# Antibody Fv variants against a JAB domain-containing protein

The binder covers a largely helical surface on a JAB domain-containing protein from Candidatus Bathyarchaeota, along with the neighbouring strands and the loop that follows the helix. The surface mixes hydrophobic side chains with serines and charged residues.

Target sequence: MISDLDKVILIERAVIESVLSYAQMLHPREAILLLKGKVDKQRILVNDTWIPPLATHGNTFSTFPLHMLPMDFSIIGVAHSHPSGALRPSVTDLNKFYGRVMVIVAYPYRSEKNIAIFDREGNRLKYEIV

Starting Fv: VH: QVQLQESGPGLVKPSETLSLTCTVSGFTVSSDAWHWVRQAPGKGLEWLGVIIGPRLKIYNTPFTSRLTISVDTSKNQFSLKLSSVTAADTAVYYCARVHQPSFDHWGQGTLVTVSS VL: EIVLTQSPDFQSVTPKEKVTITCRASQSVRKYLHWYQQKPDQSPKLLIKHASTLASGIPSRFSGSGSGTDFTLTINSLEAEDAATYYCQQSDSFPLTFGQGTKLEIK

In silico complex, binder last:
Amino acid sequence: MISDLDKVILIERAVIESVLSYAQMLHPREAILLLKGKVDKQRILVNDTWIPPLATHGNTFSTFPLHMLPMDFSIIGVAHSHPSGALRPSVTDLNKFYGRVMVIVAYPYRSEKNIAIFDREGNRLKYEIV
Amino acid sequence: QVQLQESGPGLVKPSETLSLTCTVSGFTVSSDAWHWVRQAPGKGLEWLGVIIGPRLKIYNTPFTSRLTISVDTSKNQFSLKLSSVTAADTAVYYCARVHQPSFDHWGQGTLVTVSS
Amino acid sequence: EIVLTQSPDFQSVTPKEKVTITCRASQSVRKYLHWYQQKPDQSPKLLIKHASTLASGIPSRFSGSGSGTDFTLTINSLEAEDAATYYCQQSDSFPLTFGQGTKLEIK
């Protein structure tokens, strides 16, 4: 196994729906969510999502204190929203990469067409909804 | 058009569980954010909690130990259970939708009285 | 939690006069403040979203302003049908909170 690029990425439909709905509810404010799941040699499975314990009052993704997250190996990435509609990470976003995947959900938050997944280098990853 | 309708018993005994259902039409409960808000007689509005899609739930702090909000996607419903009720839980209960980020649709409300 | 304090609690108003209701937040909510109207025995109705954006179908006599901690709802020429209780609500942070309400009556 050379990198996570070789793994099958699976995201449960329920997670997709909660990420879209949360981003929509907070718009135009940025949404920040922890992605939870399991990683093995062949797969990355995202099966849950949580509001980070530090995602309070006025934080944007660029100011979010990732270093204060608890040590929890089931946290496999972070999702954040782009109110601008841009479905690509900025350099600042990539500097705050956490875990195995970065998920961006972009305005208008209507479907999985508004969701993209990236690796640490900003390469877009394919994924399947289960 | 999105429509919301509360249903459930109007009378609940102290120490028991208050259980309400909100039936949604014109939109799917697996999307958006679905809230419960209550209003005691003659009092203001109090936010109880939200379910955001089928996975994400947030409860107001005083209710974290007593409140459960859940979704039944097959019936297009979301529900409220509030355990260990007292007379202080007597209120009109509203279900509501939030879309970008205001409460844009409300049910008509249902009065629940906690009395022996 | 963010406490929203409305002023006044109650106001008796002559028709066609201008009415101003204020909402003060205990900390900045930026522009994530919304106004609702509730008539007796009815559900709340959204009037203003994001401090100043008029909701669909709401008469232009209603307007909102402010940001940060201080917000104002204005009814420029009060009509009899505007007798109601008005609430502000913030969506900046959980828990979502409402002001205590302002009751308007017609003289």

All structures and binding effects described here are computed, and however plausible, none has been measured. Binder residues are marked VH or VL and numbered sequentially along each chain; residues without a chain label belong to the target. Each step is compared with the current lead, initially the starting Fv.

1. VH D32S/Q100R changes an aspartate in CDR-H1 whose backbone hydrogen-bonds to target Ser21, and a glutamine in CDR-H3 that rests against Gln24 and His27. On a quick pass, the pair is predicted to help binding, and it becomes the current lead. VH Ser32 keeps the backbone bond, while VH Arg100 stays against His27 and adds hydrogen bonds to the backbones of Gln24 and Met25. The gain could come from those bonds or from removing a negative charge beside the helix that carries Glu17.

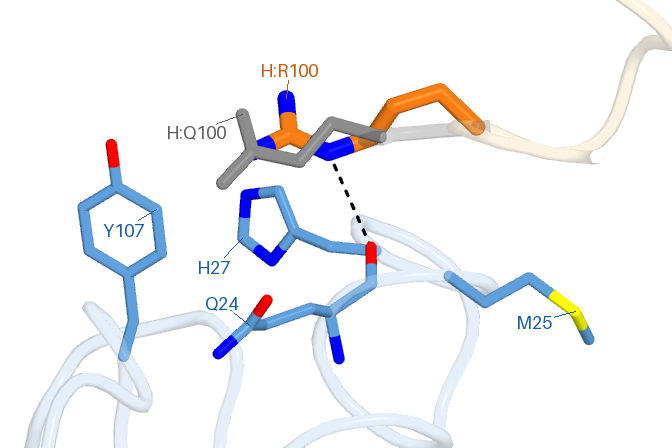
VH Q100R is shown with the old side chain in gray, the new one in orange, and target Gln24, Met25, His27 and Tyr107 in blue. Each close-up shows one of several predicted models, with close polar atoms joined by dashes; some don't hold up in repeat predictions, and the text doesn't count them.

2. VH R100K/VL F94R replaces that arginine and a CDR-L3 phenylalanine that lies against target Ile51 in the current lead. Predicted affinity is greatly diminished, and the lead stands. VH Lys100 only grazes Gln24 and Met25, and VL Arg94 hardly reaches Tyr22. VH Leu56 also loses Ile51, and VH Val98 loses Met25. A charge in place of an aromatic ring plausibly disrupts this hydrophobic patch, though the lysine may share the blame.

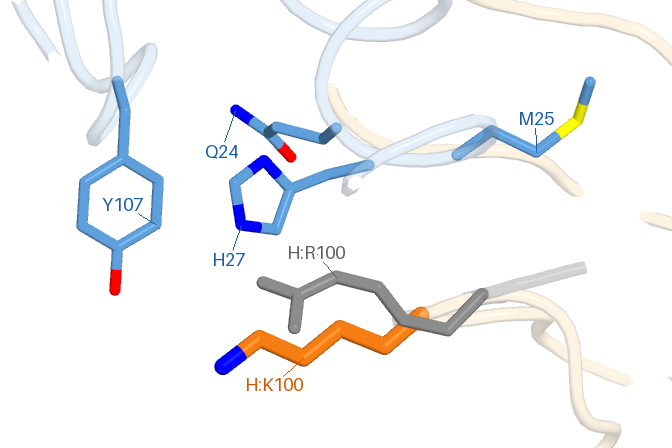
VH R100K is shown with target Gln24, Met25, His27 and Tyr107.

3. VH S30N/VL D92K alters a serine at the fringe of target Glu17 and Ser21, and an aspartate whose backbone bonds to Arg29. With the current lead as the baseline, the pair lowers modelled affinity and is dropped. The contacts are essentially unchanged. Electrostatics is a likely cause, since VL Lys92 brings a positive charge toward Arg29, which already has VL Arg30 nearby.

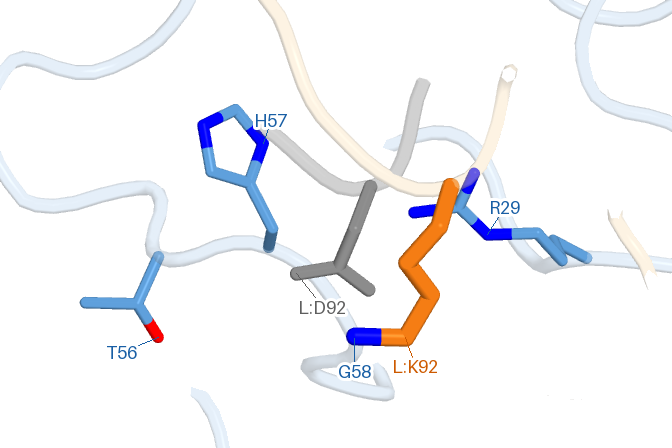
VL D92K is shown with target Arg29, Thr56, His57 and Gly58.

4. VH R100L removes the arginine that bonds to the backbones of target Gln24 and Met25 and leans on His27. There is reason to expect binding to be neither stronger nor weaker, so the arginine stays. VH Leu100 simply rests on Gln24, while VH Ser31 gains a hydrogen bond to Glu17. The arginine's bonds appear replaceable, which hints that VH D32S mattered in the first step and VL F94R in the second.

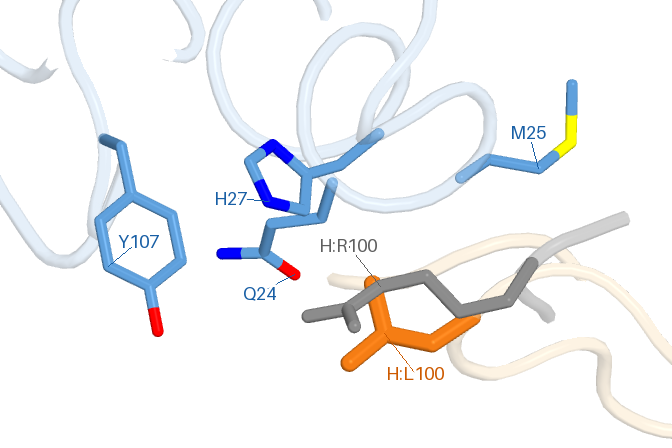
VH R100L is shown with target Gln24, Met25, His27 and Tyr107.

5. VH R55K changes a CDR-H2 arginine that forms a salt bridge with target Glu12, contacts Ala14 and Asp48, and hydrogen-bonds to Ser18 and the Asn47 backbone. The mutation seems binding-neutral in the prediction and is not kept. VH Lys55 preserves the salt bridge and hydrogen bonds, trading contact with Asp48 for Val15 and Ser18. Either long, positive side chain apparently suits this acidic corner.

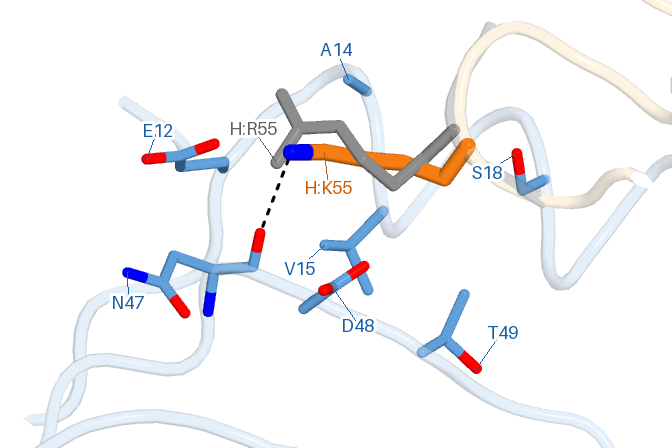
VH R55K is shown with target Glu12, Ala14, Val15, Ser18, Asn47 and Asp48.

6. VL S93T adds a methyl group to a CDR-L3 serine that hydrogen-bonds to the backbone of target Thr56. Computed affinity is retained, and the lead is unchanged. VL Thr93 loses the bond and only brushes Thr56 and His57, suggesting that this peripheral bond contributes little.

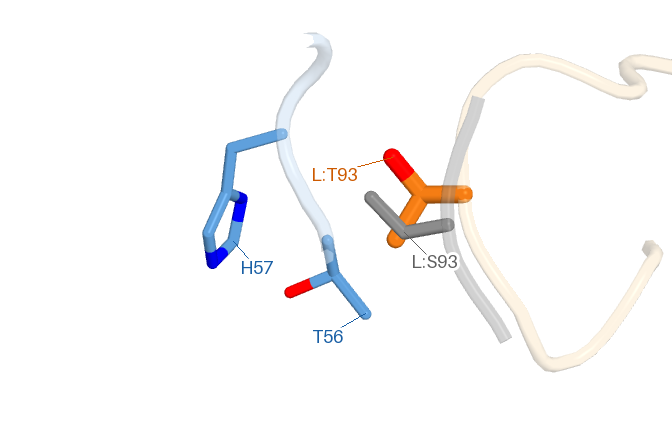
VL S93T is shown with target Thr56 and His57.

7. VH P54V/VL Y32Q replaces a CDR-H2 proline seated on target Ala14 and Glu17, and a CDR-L1 tyrosine lying against Arg29. Relative to the current lead, the pair lowers predicted affinity and is set aside. VH Val54 makes only glancing contact with Ala14 and Ser18, as does VL Gln32 with Pro28. Neighbouring VH Arg55 loses its hold on Ala14, Ser18 and Asp48. The proline may fix the loop's shape, and the tyrosine may offer Arg29 a broad face to rest on; either loss could account for the result.

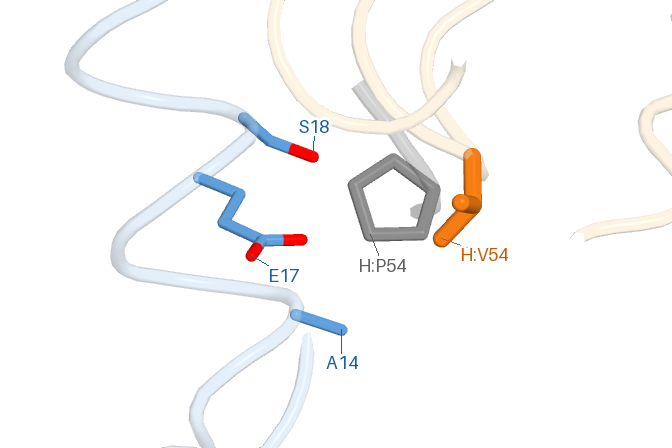
VH P54V is shown with target Ala14, Glu17 and Ser18.

8. VH S32D/L56N restores the aspartate beside target Ser21 and replaces a leucine that nestles among Tyr22, Leu33, Thr49, Trp50 and Ile51. There is reason to expect weaker binding, and neither mutation is kept. VH Asn56 hydrogen-bonds to Ser18 and Thr49 and still meets Ile51, but leaves Tyr22, Leu33 and Trp50. CDR-H2 also loses backbone bonds to Ser18. The new polar contacts probably cannot repay the lost hydrophobic burial, although the returning charge at VH Asp32 may also carry a cost.

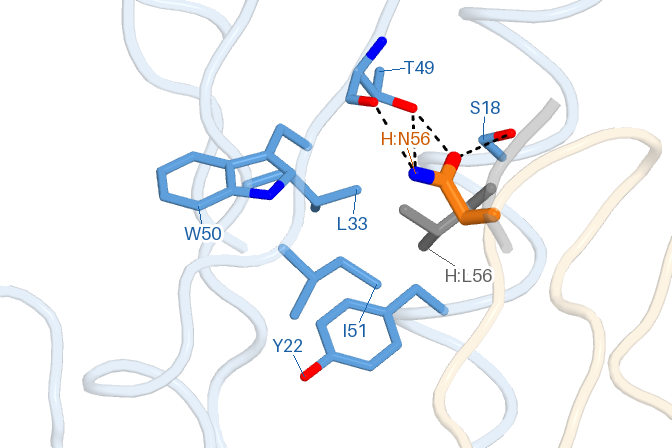
VH L56N is shown with target Ser18, Tyr22, Leu33, Thr49, Trp50 and Ile51.

9. VH S31L enlarges a CDR-H1 serine that scarcely reaches target Ser21. In the model it seems to help binding, and it joins the current lead. VH Leu31 lies along Glu17, and adjacent VH Ser30 gains hydrogen bonds to Glu17 and Ser21, although VH Leu56 loses its backbone bond to Ser18. The leucine likely covers the nonpolar stem of the glutamate and settles the loop against the helix.

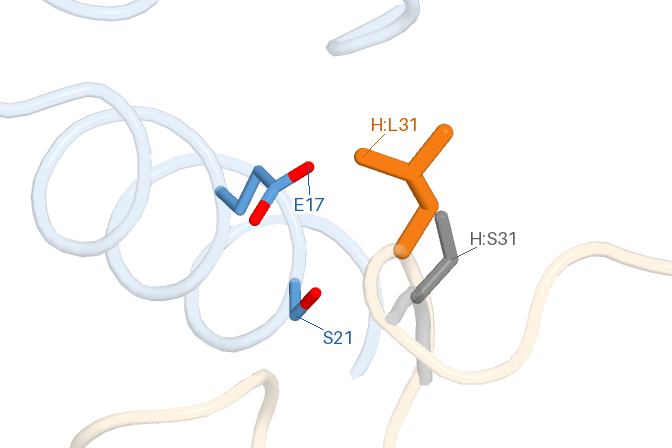
VH S31L is shown with target Glu17 and Ser21.

10. VL R30N/D92E removes a positive charge close to target Arg29 and lengthens the aspartate whose backbone bonds to that residue. Predicted affinity stays about level with the current lead, so the pair is not adopted. VL Asn30 has no lasting contact with the target, and VL Glu92 keeps the backbone bond. Relieving the repulsion brings no evident gain, perhaps because solvent already screens it. Together with step 3, this suggests that VL position 92 accepts an acid more readily than a base.

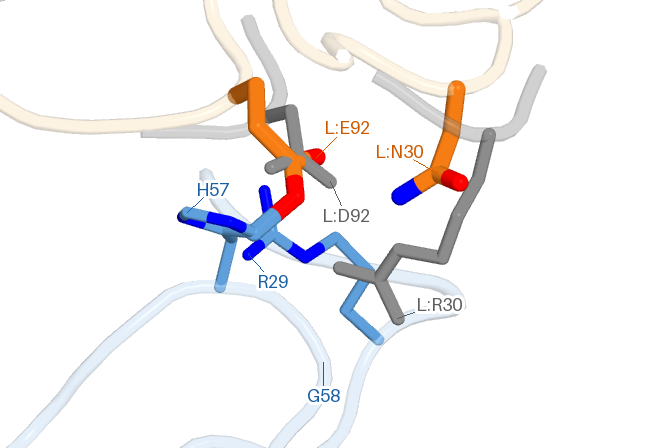
VL R30N/D92E is shown with target Arg29, His57 and Gly58.

11. VH S32N/I52N changes the serine bonded through its backbone to target Ser21, and a CDR-H2 isoleucine pressed against Ser21, Tyr22 and Met25. Against the current lead, the pair lowers computed affinity and is discarded. VH Asn52 keeps its backbone bond to Ser18 and still meets Tyr22 and Met25, but no longer Ser21. VH Ser30 and VH Asn32 also lack their bonds to Ser21. A polar amide is probably a poor substitute for isoleucine against tyrosine and methionine, though the two mutations are not separated here.

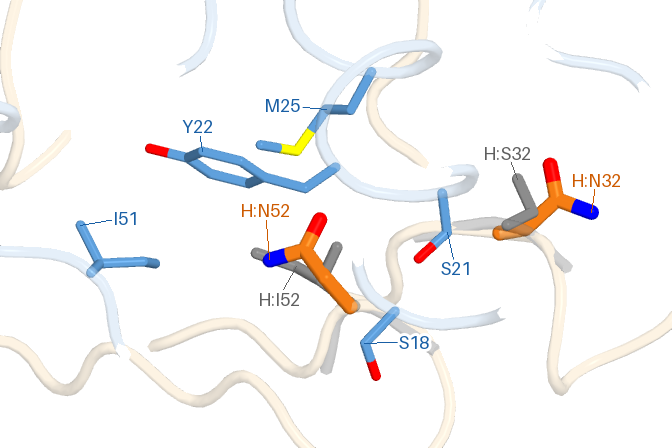
VH S32N/I52N is shown with target Ser18, Ser21, Tyr22, Met25 and Ile51.

12. VH G53N/VL D92F puts a side chain on a glycine that skims target Glu17, Ser18 and Ser21, and a ring in place of the aspartate beside Arg29. Binding is expected to be much weaker, and the lead stands. VH Asn53 hydrogen-bonds to Ser18, but VH Ile52 loses its own bond there and its contact with Ser21. VL Phe92 keeps the backbone bond to Arg29 and reaches Gly58. The asparagine may wedge CDR-H2 away from the helix, and losing the acid near Arg29 may add to the damage.

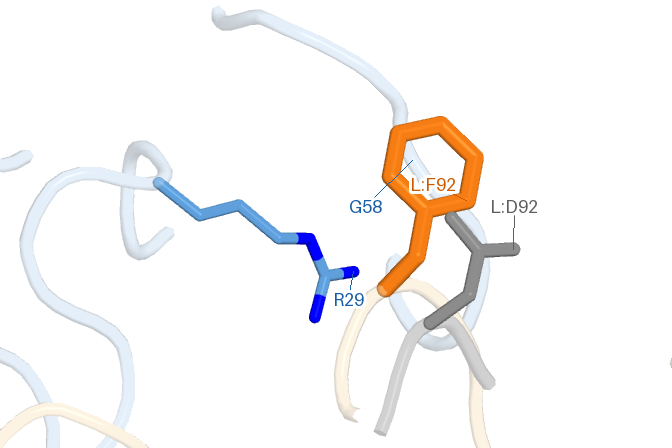
VL D92F is shown with target Arg29 and Gly58.

13. VH S32N/VL A55E revisits the serine at target Ser21, now with a CDR-L2 alanine that makes no stable contact. At a glance, the prediction is binding-neutral, and neither mutation is carried forward. VH Asn32 keeps the backbone bond this time, and VL Glu55 stays clear of the target. Asparagine thus looks tolerable at VH position 32, which points to VH I52N as the likelier cause of the loss in step 11.

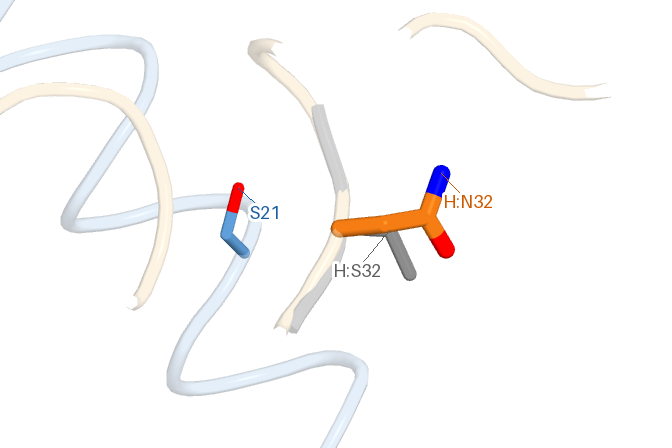
VH S32N is shown with target Ser21.

14. VH R100Q/P101Q changes adjacent CDR-H3 residues: an arginine that only grazes target Gln24 in the current lead, and a proline with no persistent contact. Predicted affinity improves, and the pair enters the lead. VH Gln100 bonds backbone to backbone with Gln24 and rests on His27. VH Gln101 makes a similar bond with Met25, lies against Leu26 and hydrogen-bonds to its backbone. Proline has no amide hydrogen to donate, so replacing it plausibly lets the loop engage the carbonyls at the end of the helix, although that mutation is not tested alone.

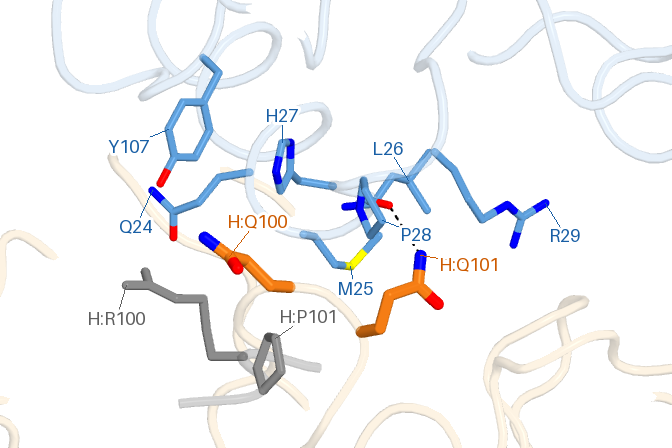
VH R100Q/P101Q is shown with target Gln24, Met25, Leu26 and His27.

15. VH L56I moves the branch point of the leucine that contacts target Ser18, Tyr22, Leu33, Thr49 and Trp50. It keeps modelled affinity at baseline, and the leucine stays. VH Ile56 gives up Tyr22 and Trp50 but picks up Ile51. Read alongside step 8, this suggests that hydrophobic bulk matters more here than exact shape.

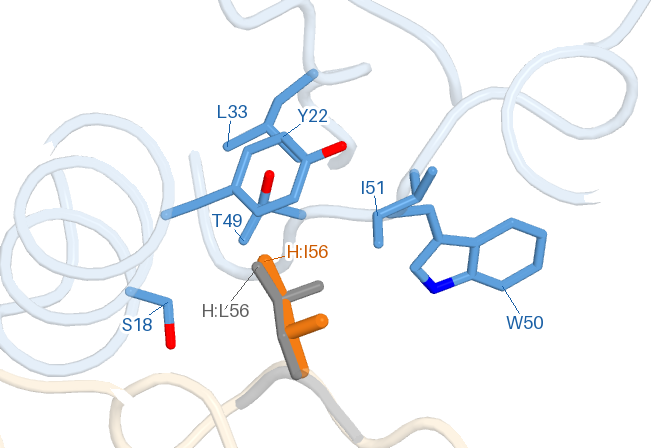
VH L56I is shown with target Ser18, Tyr22, Leu33, Thr49, Trp50 and Ile51.

16. VH F27W enlarges a CDR-H1 phenylalanine that just reaches target Gln24. Binding is expected to be neither stronger nor weaker, and the mutation is not kept. VH Trp27 only brushes Gln24 and Arg110, while VH Leu31 and VH Ser32 lose hydrogen bonds to Ser21 and Gln24 respectively. The ring seems too peripheral to add much; the contacts do not explain why the lost bonds cost so little.

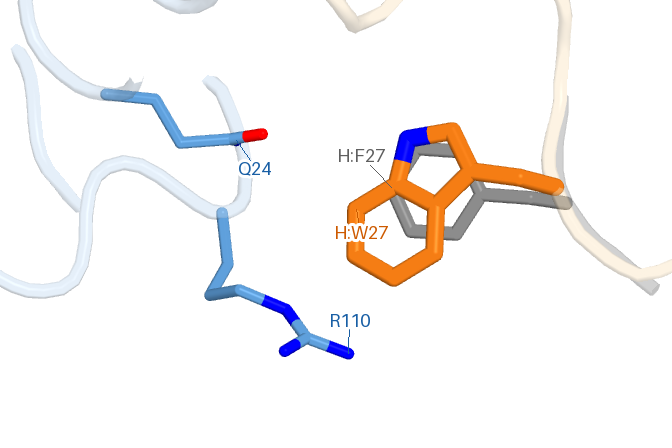
VH F27W is shown with target Gln24 and Arg110.

The best design overall is the lead from step 14. It differs from the start by VH S31L/D32S/P101Q, with VH position 100 back at glutamine. It is predicted to bind far better than the starting Fv, and its interface is modelled with confidence.

Final Fv: VH: QVQLQESGPGLVKPSETLSLTCTVSGFTVSLSAWHWVRQAPGKGLEWLGVIIGPRLKIYNTPFTSRLTISVDTSKNQFSLKLSSVTAADTAVYYCARVHQQSFDHWGQGTLVTVSS VL: EIVLTQSPDFQSVTPKEKVTITCRASQSVRKYLHWYQQKPDQSPKLLIKHASTLASGIPSRFSGSGSGTDFTLTINSLEAEDAATYYCQQSDSFPLTFGQGTKLEIK

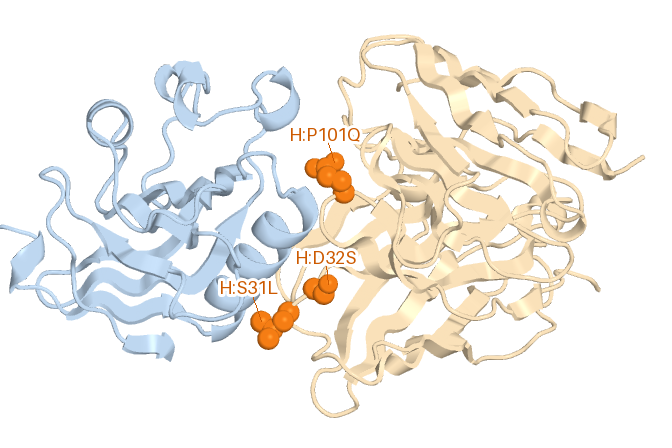
The final complex is shown with the target in pale blue, the binder in pale orange, and the side chains that differ from the start as orange spheres.

The predictions favor a binder that holds CDR-H2 close against the target helix. That means hydrophobic VH Ile52 over Tyr22 and Met25, compact VH Gly53 and VH Pro54, arginine or lysine at VH position 55 for Glu12, and leucine or isoleucine at VH position 56 near Leu33. In CDR-H1 they favor leucine at VH position 31 against Glu17 and a small, uncharged polar residue at VH position 32. In CDR-H3, VH position 100 accepts varied side chains, and the preferred pairing of VH Gln100 with VH Gln101 bonds to the target backbone from Gln24 to Leu26. On VL, they favor aromatic residues at positions 32 and 94 and an acid at position 92 beside Arg29. The changes to avoid, all inferred from paired mutations, are polar or charged residues at the hydrophobic contacts, added bulk or loss of proline in the CDR-H2 turn, and removal of the tyrosine or the acid next to target Arg29.